# A Minibinder for a Winged Helix-Turn-Helix Regulator from Amycolatopsis rhizosphaerae

The surface covered here combines the end of a helix, neighboring strands and a few loop residues. Greasy side chains sit in its middle, with several positively charged ones around them. It belongs to a winged helix-turn-helix transcriptional regulator from Amycolatopsis rhizosphaerae, and the sequence shown may be one domain of it. The binder is an 83-residue helical minibinder. The structures and outcomes below all come from a prediction model, and no experiment has confirmed any of them.

Target sequence: MTYLYDQMADHMTERIASGDLAVNTMLPAEGPLARQYGVSLGTARRATNILRERGLVMKLRSKGTYVVARPEADTGGDDATGEPEPGHLALVQDDGS

Starting binder sequence: QNESEDAAERFAIREYQEFSRDMRRIAKELGKKDEKAFRDFLEREFEEYAKRNKAEGISEKELREAKEDFIENTIVFIRSLLQ

Predicted structure:
Amino acid sequence: MTYLYDQMADHMTERIASGDLAVNTMLPAEGPLARQYGVSLGTARRATNILRERGLVMKLRSKGTYVVARPEADTGGDDATGEPEPGHLALVQDDGS
Amino acid sequence: QNESEDAAERFAIREYQEFSRDMRRIAKELGKKDEKAFRDFLEREFEEYAKRNKAEGISEKELREAKEDFIENTIVFIRSLLQ
């Protein structure tokens, strides 16, 4: 059974790996991010914590979530589905301040 | 004000990125120490890094918050790595 926060975390991990979410940039705020994925704020927060557990982001209490590293390159057998839709996040207006 | 917050966060980010590249060495230190000793080790690492990199103009509060962010994020990652 795969929870929504696991699915979101995996999807975001792929976006970080592809460079769609660039290292040394901030993620969108949790509200806008939750909206982009159609999930609750709590789900988005838990998904970004999974990214933190993976060593991909830092949570900075006064700034938000910052991308610090790419996942290790791995030639797993399923990489043919690696990036169906680059730049998806660019469609959402950044008003979350 | 925002400039000093940005500088403090830059130290936390840079230390974390440098630290995570040495994860095997850091995990070995955890294996030698209990969790409290490991937290003290991380605190010392951050303080030395901030001192070496001239954390001037950053308030003690901002630097303490950056240190706490560094420690929390590092512990979360290290624990996941050791599972």

Two binder helices make the starting interface. On helix 1, Ile13 packs against the target's Met58, Leu60 and Tyr66, Tyr16 packs against Met58 and Val68, and Glu9 and Asp6 form salt bridges with Lys63. On helix 4, Glu68, Asp69 and Glu72 pair with the target's Arg61, while Asn73, Val76, Phe77 and Ser80 lie along the stretch from Arg52 to Lys59. Each design below changes the working design, which is the best one so far.

1. If we swap in the I13L + Y16I + N73Q variant, is the binder predicted to hold onto the target any differently? Yes, it is predicted to lose hold, by a wide margin. In the working design, Ile13 packs against the target's Met58, Leu60 and Tyr66, and Tyr16 against Met58 and Val68. Asn73 packs against Arg52 and Met58, and its side chain hydrogen-bonds to the backbone of Lys59. The model cannot place the variant reliably, so there are no new contacts to read. All three mutations alter residues that touch the target, which probably matters, but the loss cannot be divided among them. The starting design remains the working design.

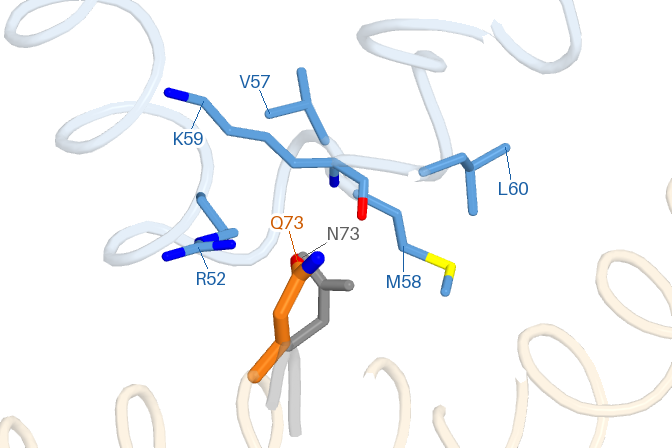
N73Q on the binder, laid onto the earlier design's pose, with the old side chain in gray, the new one in orange and the target's Arg52, Val57, Met58, Lys59 and Leu60 in blue. In every panel, a dashed line is a polar contact in that particular model; only those that persist from model to model count as bonds in the text.

2. Does D69I + F77L weaken the predicted interaction between the binder and the target? No, the interaction is predicted to tighten. Asp69 packs against the target's Leu60 and bonds to Arg61 through both a salt bridge and a hydrogen bond to its backbone. Ile69 gives these up for light contact with Met58, Lys59 and Leu60. Phe77 packs against Arg54 and Gly55, while Leu77 only skims Arg52 through Gly55. Elsewhere, Glu5 gains a hydrogen bond to Tyr66 and Asp6 loses its salt bridge with Lys63. The contacts do not explain the gain, and the two mutations are not separated. Both carry forward.

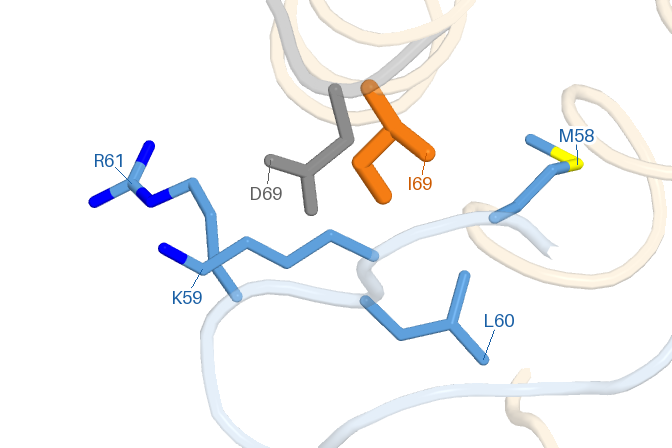
D69I on the binder, with the target's Met58, Lys59, Leu60 and Arg61.

3. True or false: compared with the working design, Q17R + E29S + E72D is predicted to change binding to the target very little. False; binding is predicted to improve. Arg17 keeps everything Gln17 has: a hydrogen bond to the target's Asn24, another to the backbone of Val68, and packing against Val68. Residue 29 has no steady target contact before or after. Glu72 hydrogen-bonds to Arg52 through its own backbone, whereas Asp72 makes only slight contact there. Nothing in these contacts accounts for the improvement. All three mutations join the working design.

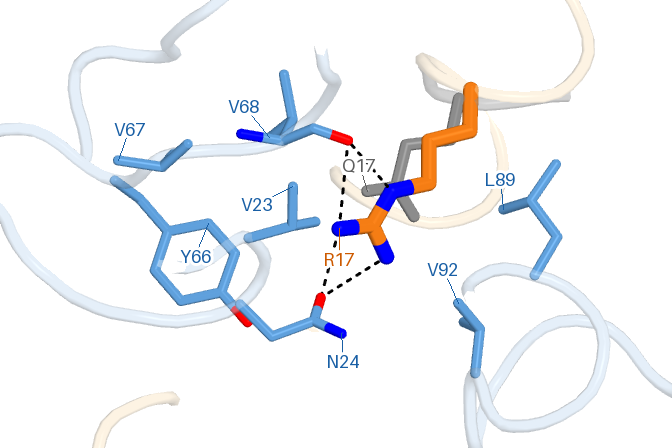
Q17R, with the old binder laid onto the new pose, near the target's Val23, Asn24, Tyr66, Val67, Val68, Leu89 and Val92.

4. If we swap in the N53K + V76L variant, is the binder predicted to hold on any differently? Yes, it is predicted to lose hold, and heavily. The binder's Asn53, on helix 3, has no steady target contact. Val76, on helix 4, packs against the target's Arg52 and Glu53. The variant has no dependable predicted placement, so its contacts cannot be compared, and this pair alone does not show which mutation does the harm. The working design stays unchanged.

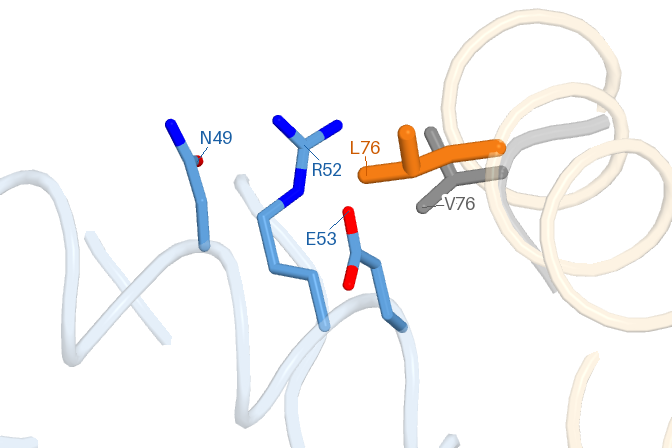
V76L on the binder, with the target's Asn49, Arg52 and Glu53.

5. Does E9I + I13A + R17A + S80G weaken the predicted interaction? Yes, it is predicted to weaken it greatly. Glu9 packs against the target's Leu60 and Lys63 and forms a salt bridge with Lys63. Ile13 fills the space by Met58, Leu60 and Tyr66, Arg17 bonds to Asn24 and the backbone of Val68, and Ser80 bonds to the backbone of Glu53. No trustworthy pose emerges for the variant. The two alanines are much smaller than the residues they replace, so lost packing may contribute, but four mutations arrive together. None is kept.

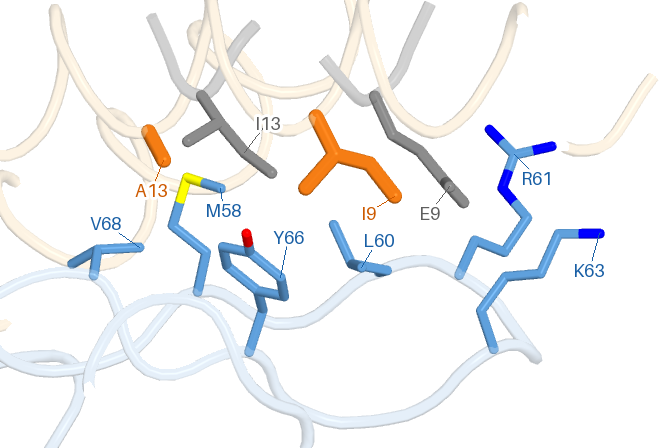
E9I and I13A on the binder, with the target's Met58, Leu60, Arg61, Lys63, Tyr66 and Val68.

6. True or false: compared with the working design, V76L is predicted to change binding very little. False; binding is predicted to deteriorate sharply. Val76 packs against the target's Arg52 and Glu53, and Leu76 is predicted to pack against the same two residues. The contacts therefore do not explain the loss, though leucine's slightly larger side chain may fit less well. Because V76L is tested alone, the effect belongs to it, and it would be enough to account for the loss in paragraph 4. Val76 stays.

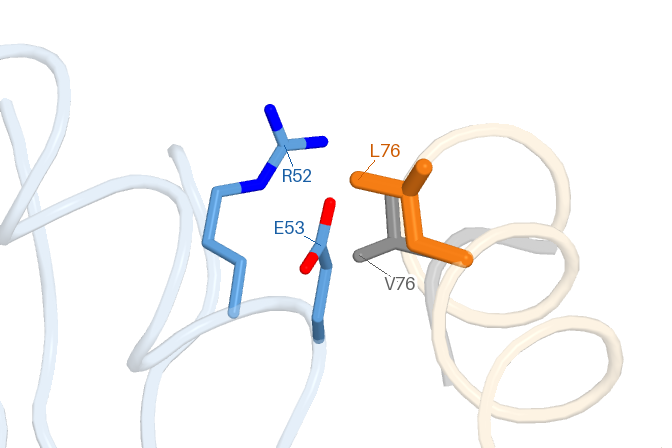
V76L, with the old binder laid onto the new pose, beside the target's Arg52 and Glu53.

7. If we swap in the Q1L + N2T + I13F + R14Y variant, is the binder predicted to hold on any differently? Yes, it is predicted to lose a great deal of its hold. Gln1 lightly touches the target's Asn24 and Thr25, while Asn2 and Arg14 have no steady target contact. Ile13 is the well-buried member of the group, against Met58, Leu60 and Tyr66. Phenylalanine is bulkier and may not fit there, but the model offers no reliable pose to check, and the four mutations are not separated. The working design is kept as it is.

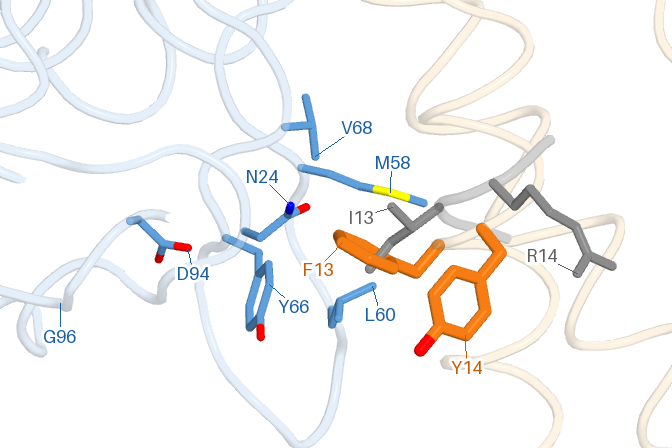
I13F and R14Y on the binder, with the target's Asn24, Met58, Leu60, Tyr66, Val68, Asp94 and Gly96.

8. Does R10L + A37E + V76L weaken the predicted interaction? Yes, it is predicted to weaken it severely. Residues 10 and 37 have no steady target contact before or after mutation. Leu76 still packs against the target's Arg52 and Glu53, as Val76 does, but the binder's overall pose shifts. V76L is already predicted to be costly alone, so it probably contributes here; what the other two add is unknown. None of the three is carried forward.

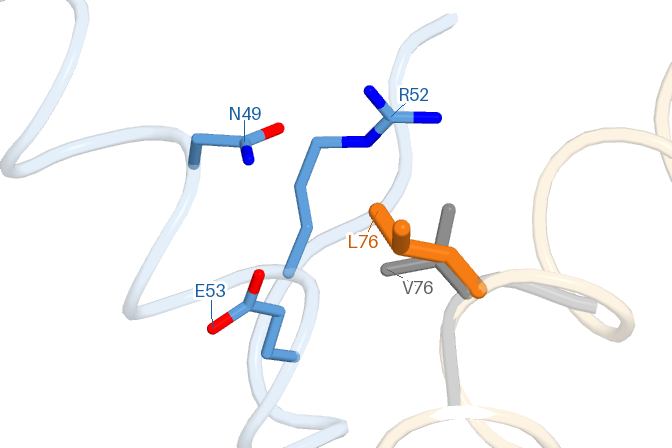
V76L on the binder, with the target's Asn49, Arg52 and Glu53.

9. True or false: compared with the working design, E9R + N73D is predicted to change binding very little. False; binding is predicted to deteriorate by a large margin. Glu9 packs against the target's Leu60 and Lys63 and pairs with the charge on Lys63. Asn73 hydrogen-bonds to Arg52 and to the backbone of Lys59, and packs against Met58. The variant cannot be placed with confidence. Arg9 would bring positive charge toward the positive Lys63, a likely source of repulsion, though N73D may share the blame. Glu9 and Asn73 both stay.

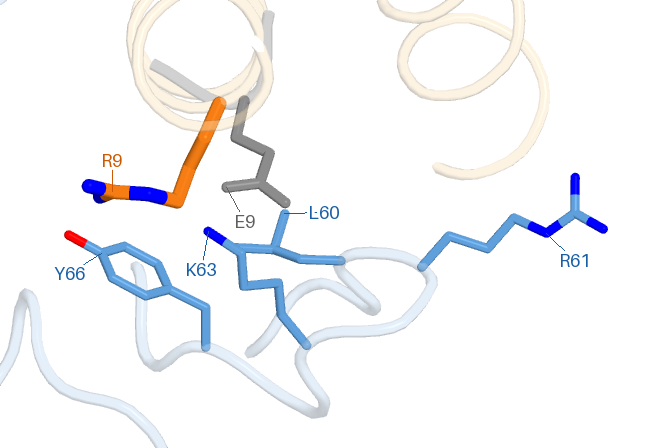
E9R, laid onto the earlier design's pose, with the target's Leu60, Arg61, Lys63 and Tyr66.

10. If we swap in the E9I + R24S + E62H + S80G variant, is the binder predicted to hold on any differently? Yes, it is predicted to hold on better. Ile9 still packs against the target's Leu60 and Lys63, without Glu9's salt bridge. Ser24 loses Arg24's salt bridge with the target's Glu72, residue 62 has no steady contact either way, and Gly80 keeps only a faint touch on Glu53. The pose shifts, Glu5 now packs against and pairs with Lys63, and Ile69 packs against Arg61. Glu5 may compensate for the charge lost at position 9. All four mutations carry forward as a group, with no individual credit.

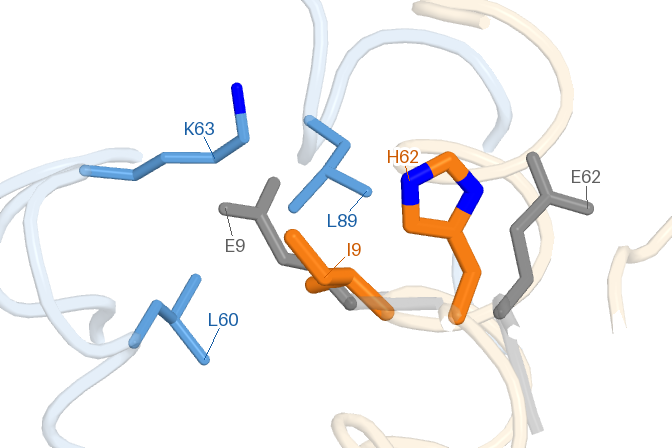
E9I and E62H, with the old binder laid onto the new pose, near the target's Leu60, Lys63 and Leu89.

11. Does Y16H weaken the predicted interaction? Yes, it is predicted to weaken it. Tyr16 packs against the target's Met58 and Val68, whereas His16 reaches only Met58. Asp72 gains a salt bridge with the target's Arg52, but that does not rescue the design. Histidine is smaller and more polar than tyrosine, which probably suits this greasy patch less well. Tyr16 is retained.

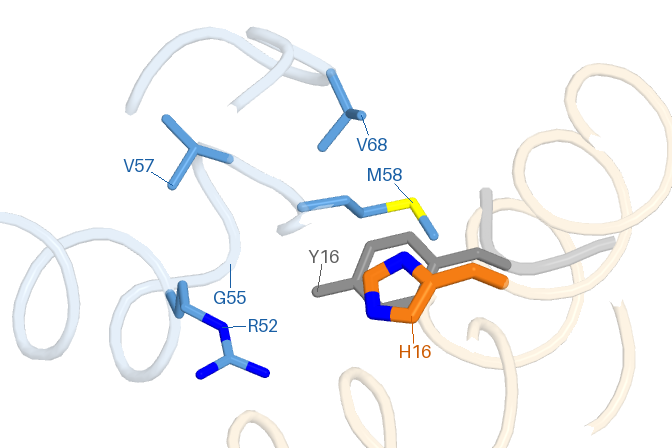
Y16H on the binder, with the target's Arg52, Gly55, Val57, Met58 and Val68.

12. True or false: compared with the working design, E5D + D6E + L77M + Q83F is predicted to change binding very little. False; binding is predicted to deteriorate greatly. Glu5 and Asp6 both form salt bridges with the target's Lys63. Asp5 merely brushes Ser62, and Glu6 has only weak contact with Lys63 and Leu89. Met77 packs against Gly55, where Leu77 touches Arg52 through Gly55 lightly, and Phe83 loses Gln83's slight contact with Glu53. The pose shifts and Ile69 leaves Arg61. Losing both charge pairs with Lys63 may be part of the cost, but the mutations are not separated. All four are dropped.

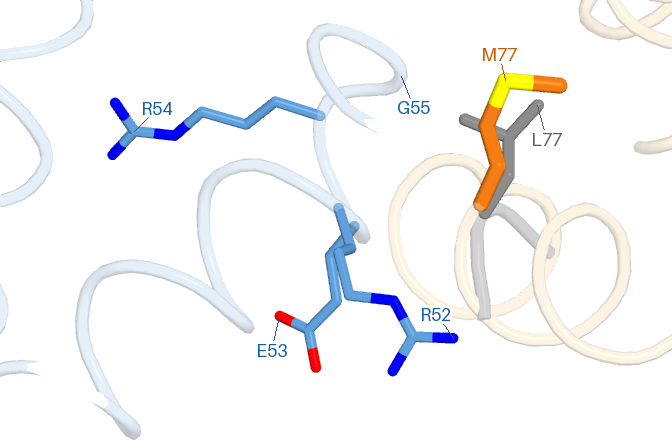
L77M on the binder, with the target's Arg52, Glu53, Arg54 and Gly55.

13. If we swap in the F38R variant, is the binder predicted to hold on any differently? Yes, it is predicted to hold on better. Residue 38, on helix 3, has no steady target contact as phenylalanine or as arginine, so any benefit must be indirect. The one listed change is at Asp72, which gains a salt bridge with the target's Arg52. How a mutation at position 38 leads to this is not clear from the contacts. F38R becomes part of the working design.

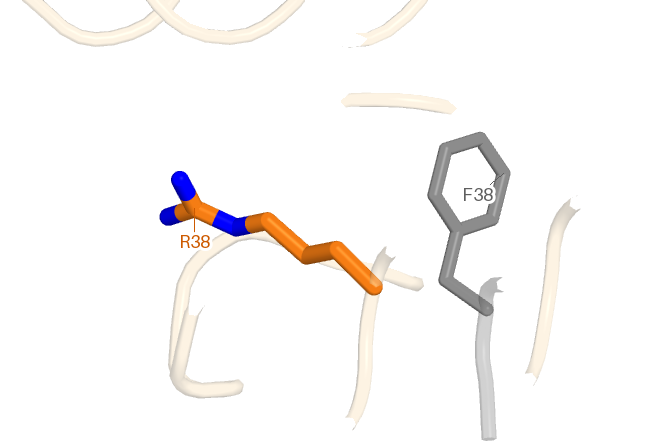
F38R on the binder, with no target residue close enough to be drawn.

14. Does I69L weaken the predicted interaction? No, the interaction is predicted to be essentially unaffected. Ile69 packs against the target's Arg61, while Leu69 packs against Leu60 instead. The two side chains are both nonpolar and similar in size, which plausibly explains the near tie. With no clear gain, the working design keeps Ile69.

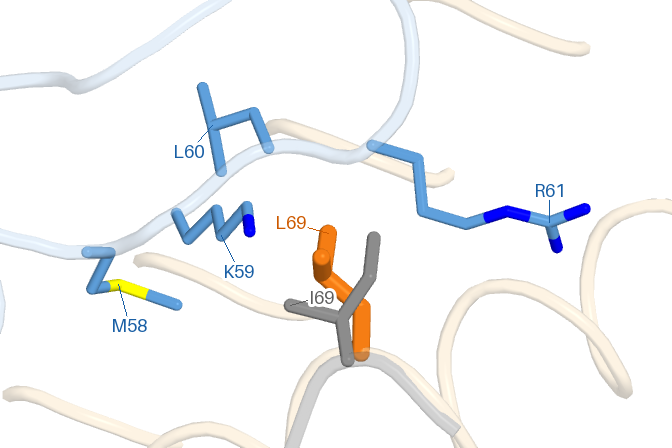
I69L on the binder, with the target's Met58, Lys59, Leu60 and Arg61.

15. True or false: compared with the working design, R14E + R21T + G80R is predicted to change binding very little. False; binding is predicted to deteriorate. Residues 14 and 21 have no steady target contact before or after. Arg80 packs against the target's Glu53 and forms a salt bridge with it, where Gly80 makes only faint contact. Ile69 also gains packing against Leu60, and Asn73 against Arg52. Against this, Asp72 loses its salt bridge with Arg52, Asn73 its hydrogen bond to Arg52, and Gln83 its hydrogen bond to Glu53. The new charge pair may not repay those losses. The working design does not change.

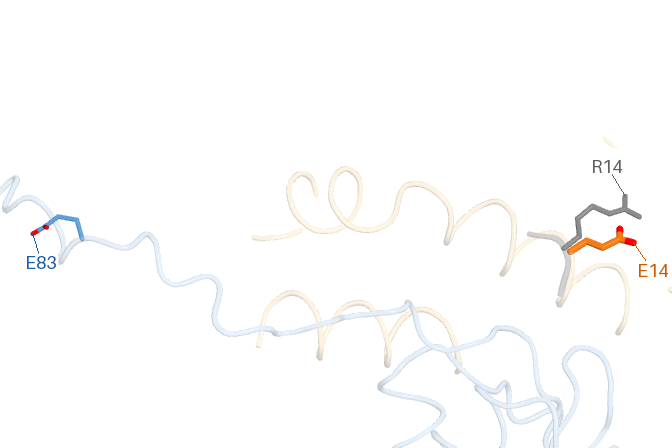
R14E on the binder, with the target's Glu83.

16. If we swap in the D6G + I13G + R17M + N73D variant, is the binder predicted to hold on any differently? Yes, it is predicted to lose hold dramatically. Asp6 now has only slight contact with the target's Leu89. Ile13 packs against Met58, Leu60 and Tyr66, Arg17 bonds to Asn24 and the backbone of Val68, and Asn73 bonds to Arg52 and the backbone of Lys59. The model gives no dependable pose for the variant. Glycine has no side chain to fill Ile13's place, a probable contributor among four unseparated mutations. None is adopted.

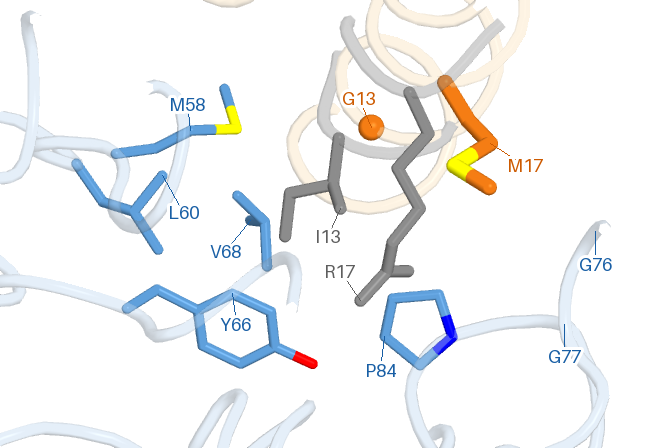
R17M and I13G, laid onto the earlier design's pose, with the target's Met58, Leu60, Tyr66, Val68, Gly76, Gly77 and Pro84.

17. Does R10L + F11Q + I13V + V76L weaken the predicted interaction? Yes, it is predicted to weaken it very substantially. Val13 keeps Ile13's packing against the target's Met58 and Tyr66 but loses Leu60. Leu76 keeps Arg52 but loses Glu53, and Gln83 drops its hydrogen bond to Glu53. Residues 10 and 11 have no steady target contact either way. V76L, harmful alone in an earlier background, is a likely contributor, and the smaller Val13 may add to the loss. The working design stands.

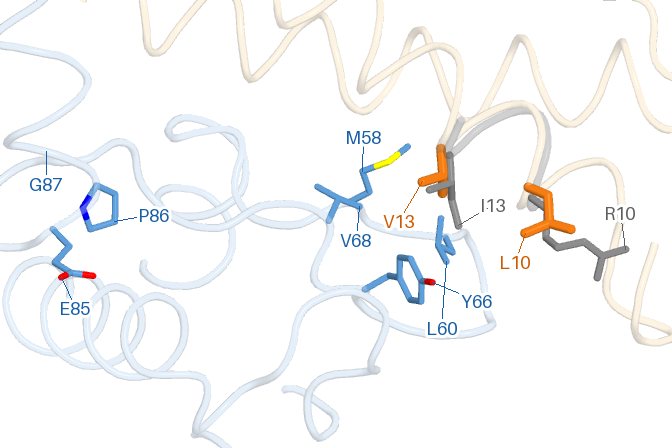
I13V and R10L on the binder, with the target's Met58, Leu60, Tyr66, Val68, Glu85, Pro86 and Gly87.

18. True or false: compared with the working design, E68D + D72Y is predicted to change binding very little. False; binding is predicted to deteriorate. Residue 68 touches the target's Arg61 only lightly, as glutamate or aspartate. Asp72 forms a salt bridge with Arg52; Tyr72 instead packs against Arg52 and Lys59 and hydrogen-bonds to Arg52 through its own backbone. Gln83 also loses its hydrogen bond to Glu53. Giving up a negative charge beside Arg52 may explain part of the loss, though the pair is not separated. Neither mutation is kept.

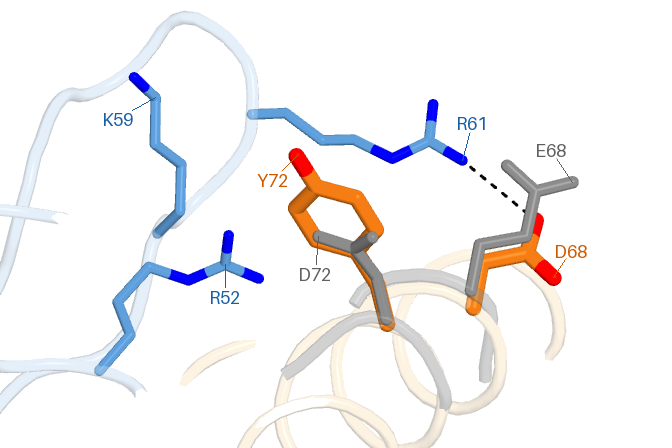
D72Y and E68D on the binder, with the target's Arg52, Lys59 and Arg61.

The overall best is the design that F38R completes in paragraph 13. It is predicted to bind far better than the starting design, and its modelled interface is confident.

Final binder sequence: QNESEDAAIRFAIREYREFSRDMSRIAKSLGKKDEKARRDFLEREFEEYAKRNKAEGISEKHLREAKEIFIDNTIVLIRGLLQ

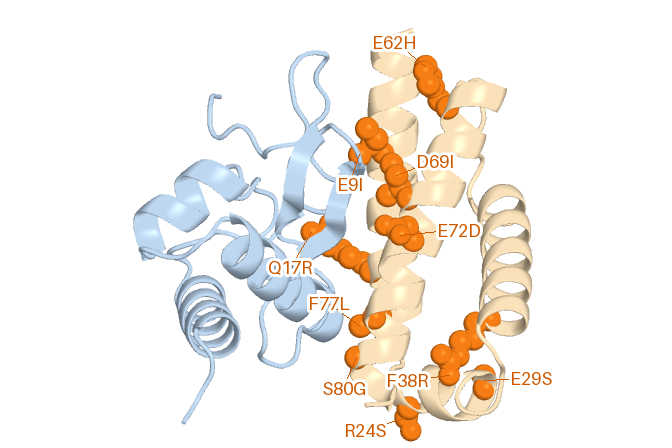
The whole final complex, with the target in pale blue, the binder in pale orange, and the side chains that differ from the start as orange spheres.

What does this target want from a binder? The predictions favor a greasy center on helix 1. Ile13 sits against the target's Met58, Leu60 and Tyr66, and every design that replaces it fares far worse, though always alongside other mutations. Tyr16 covers Met58 and Val68, and histidine alone is predicted to be worse there. Position 9 accepts isoleucine against Leu60 and Lys63 within a successful group; arginine is best avoided near Lys63, although its only test includes N73D. At position 17, glutamine and arginine both bond to Asn24 and the backbone of Val68, while alanine and methionine appear only in losing groups.

On helix 4, the clearest advice is to keep Val76 beside Arg52 and Glu53, since leucine alone is predicted to be very costly. Asn73 suits the polar edge at Arg52 and Lys59, and the designs with glutamine or aspartate there do far worse, again in combination. A nonpolar residue works at position 69, with isoleucine and leucine nearly equal. An acid at position 72 can pair with Arg52, and tyrosine looks less suitable, with the doubt that E68D accompanies it. Glycine is acceptable at position 80, where arginine's added salt bridge does not bring a better design. Finally, F38R shows that a position away from the interface can still matter, and that counting contacts alone does not predict which design comes out ahead.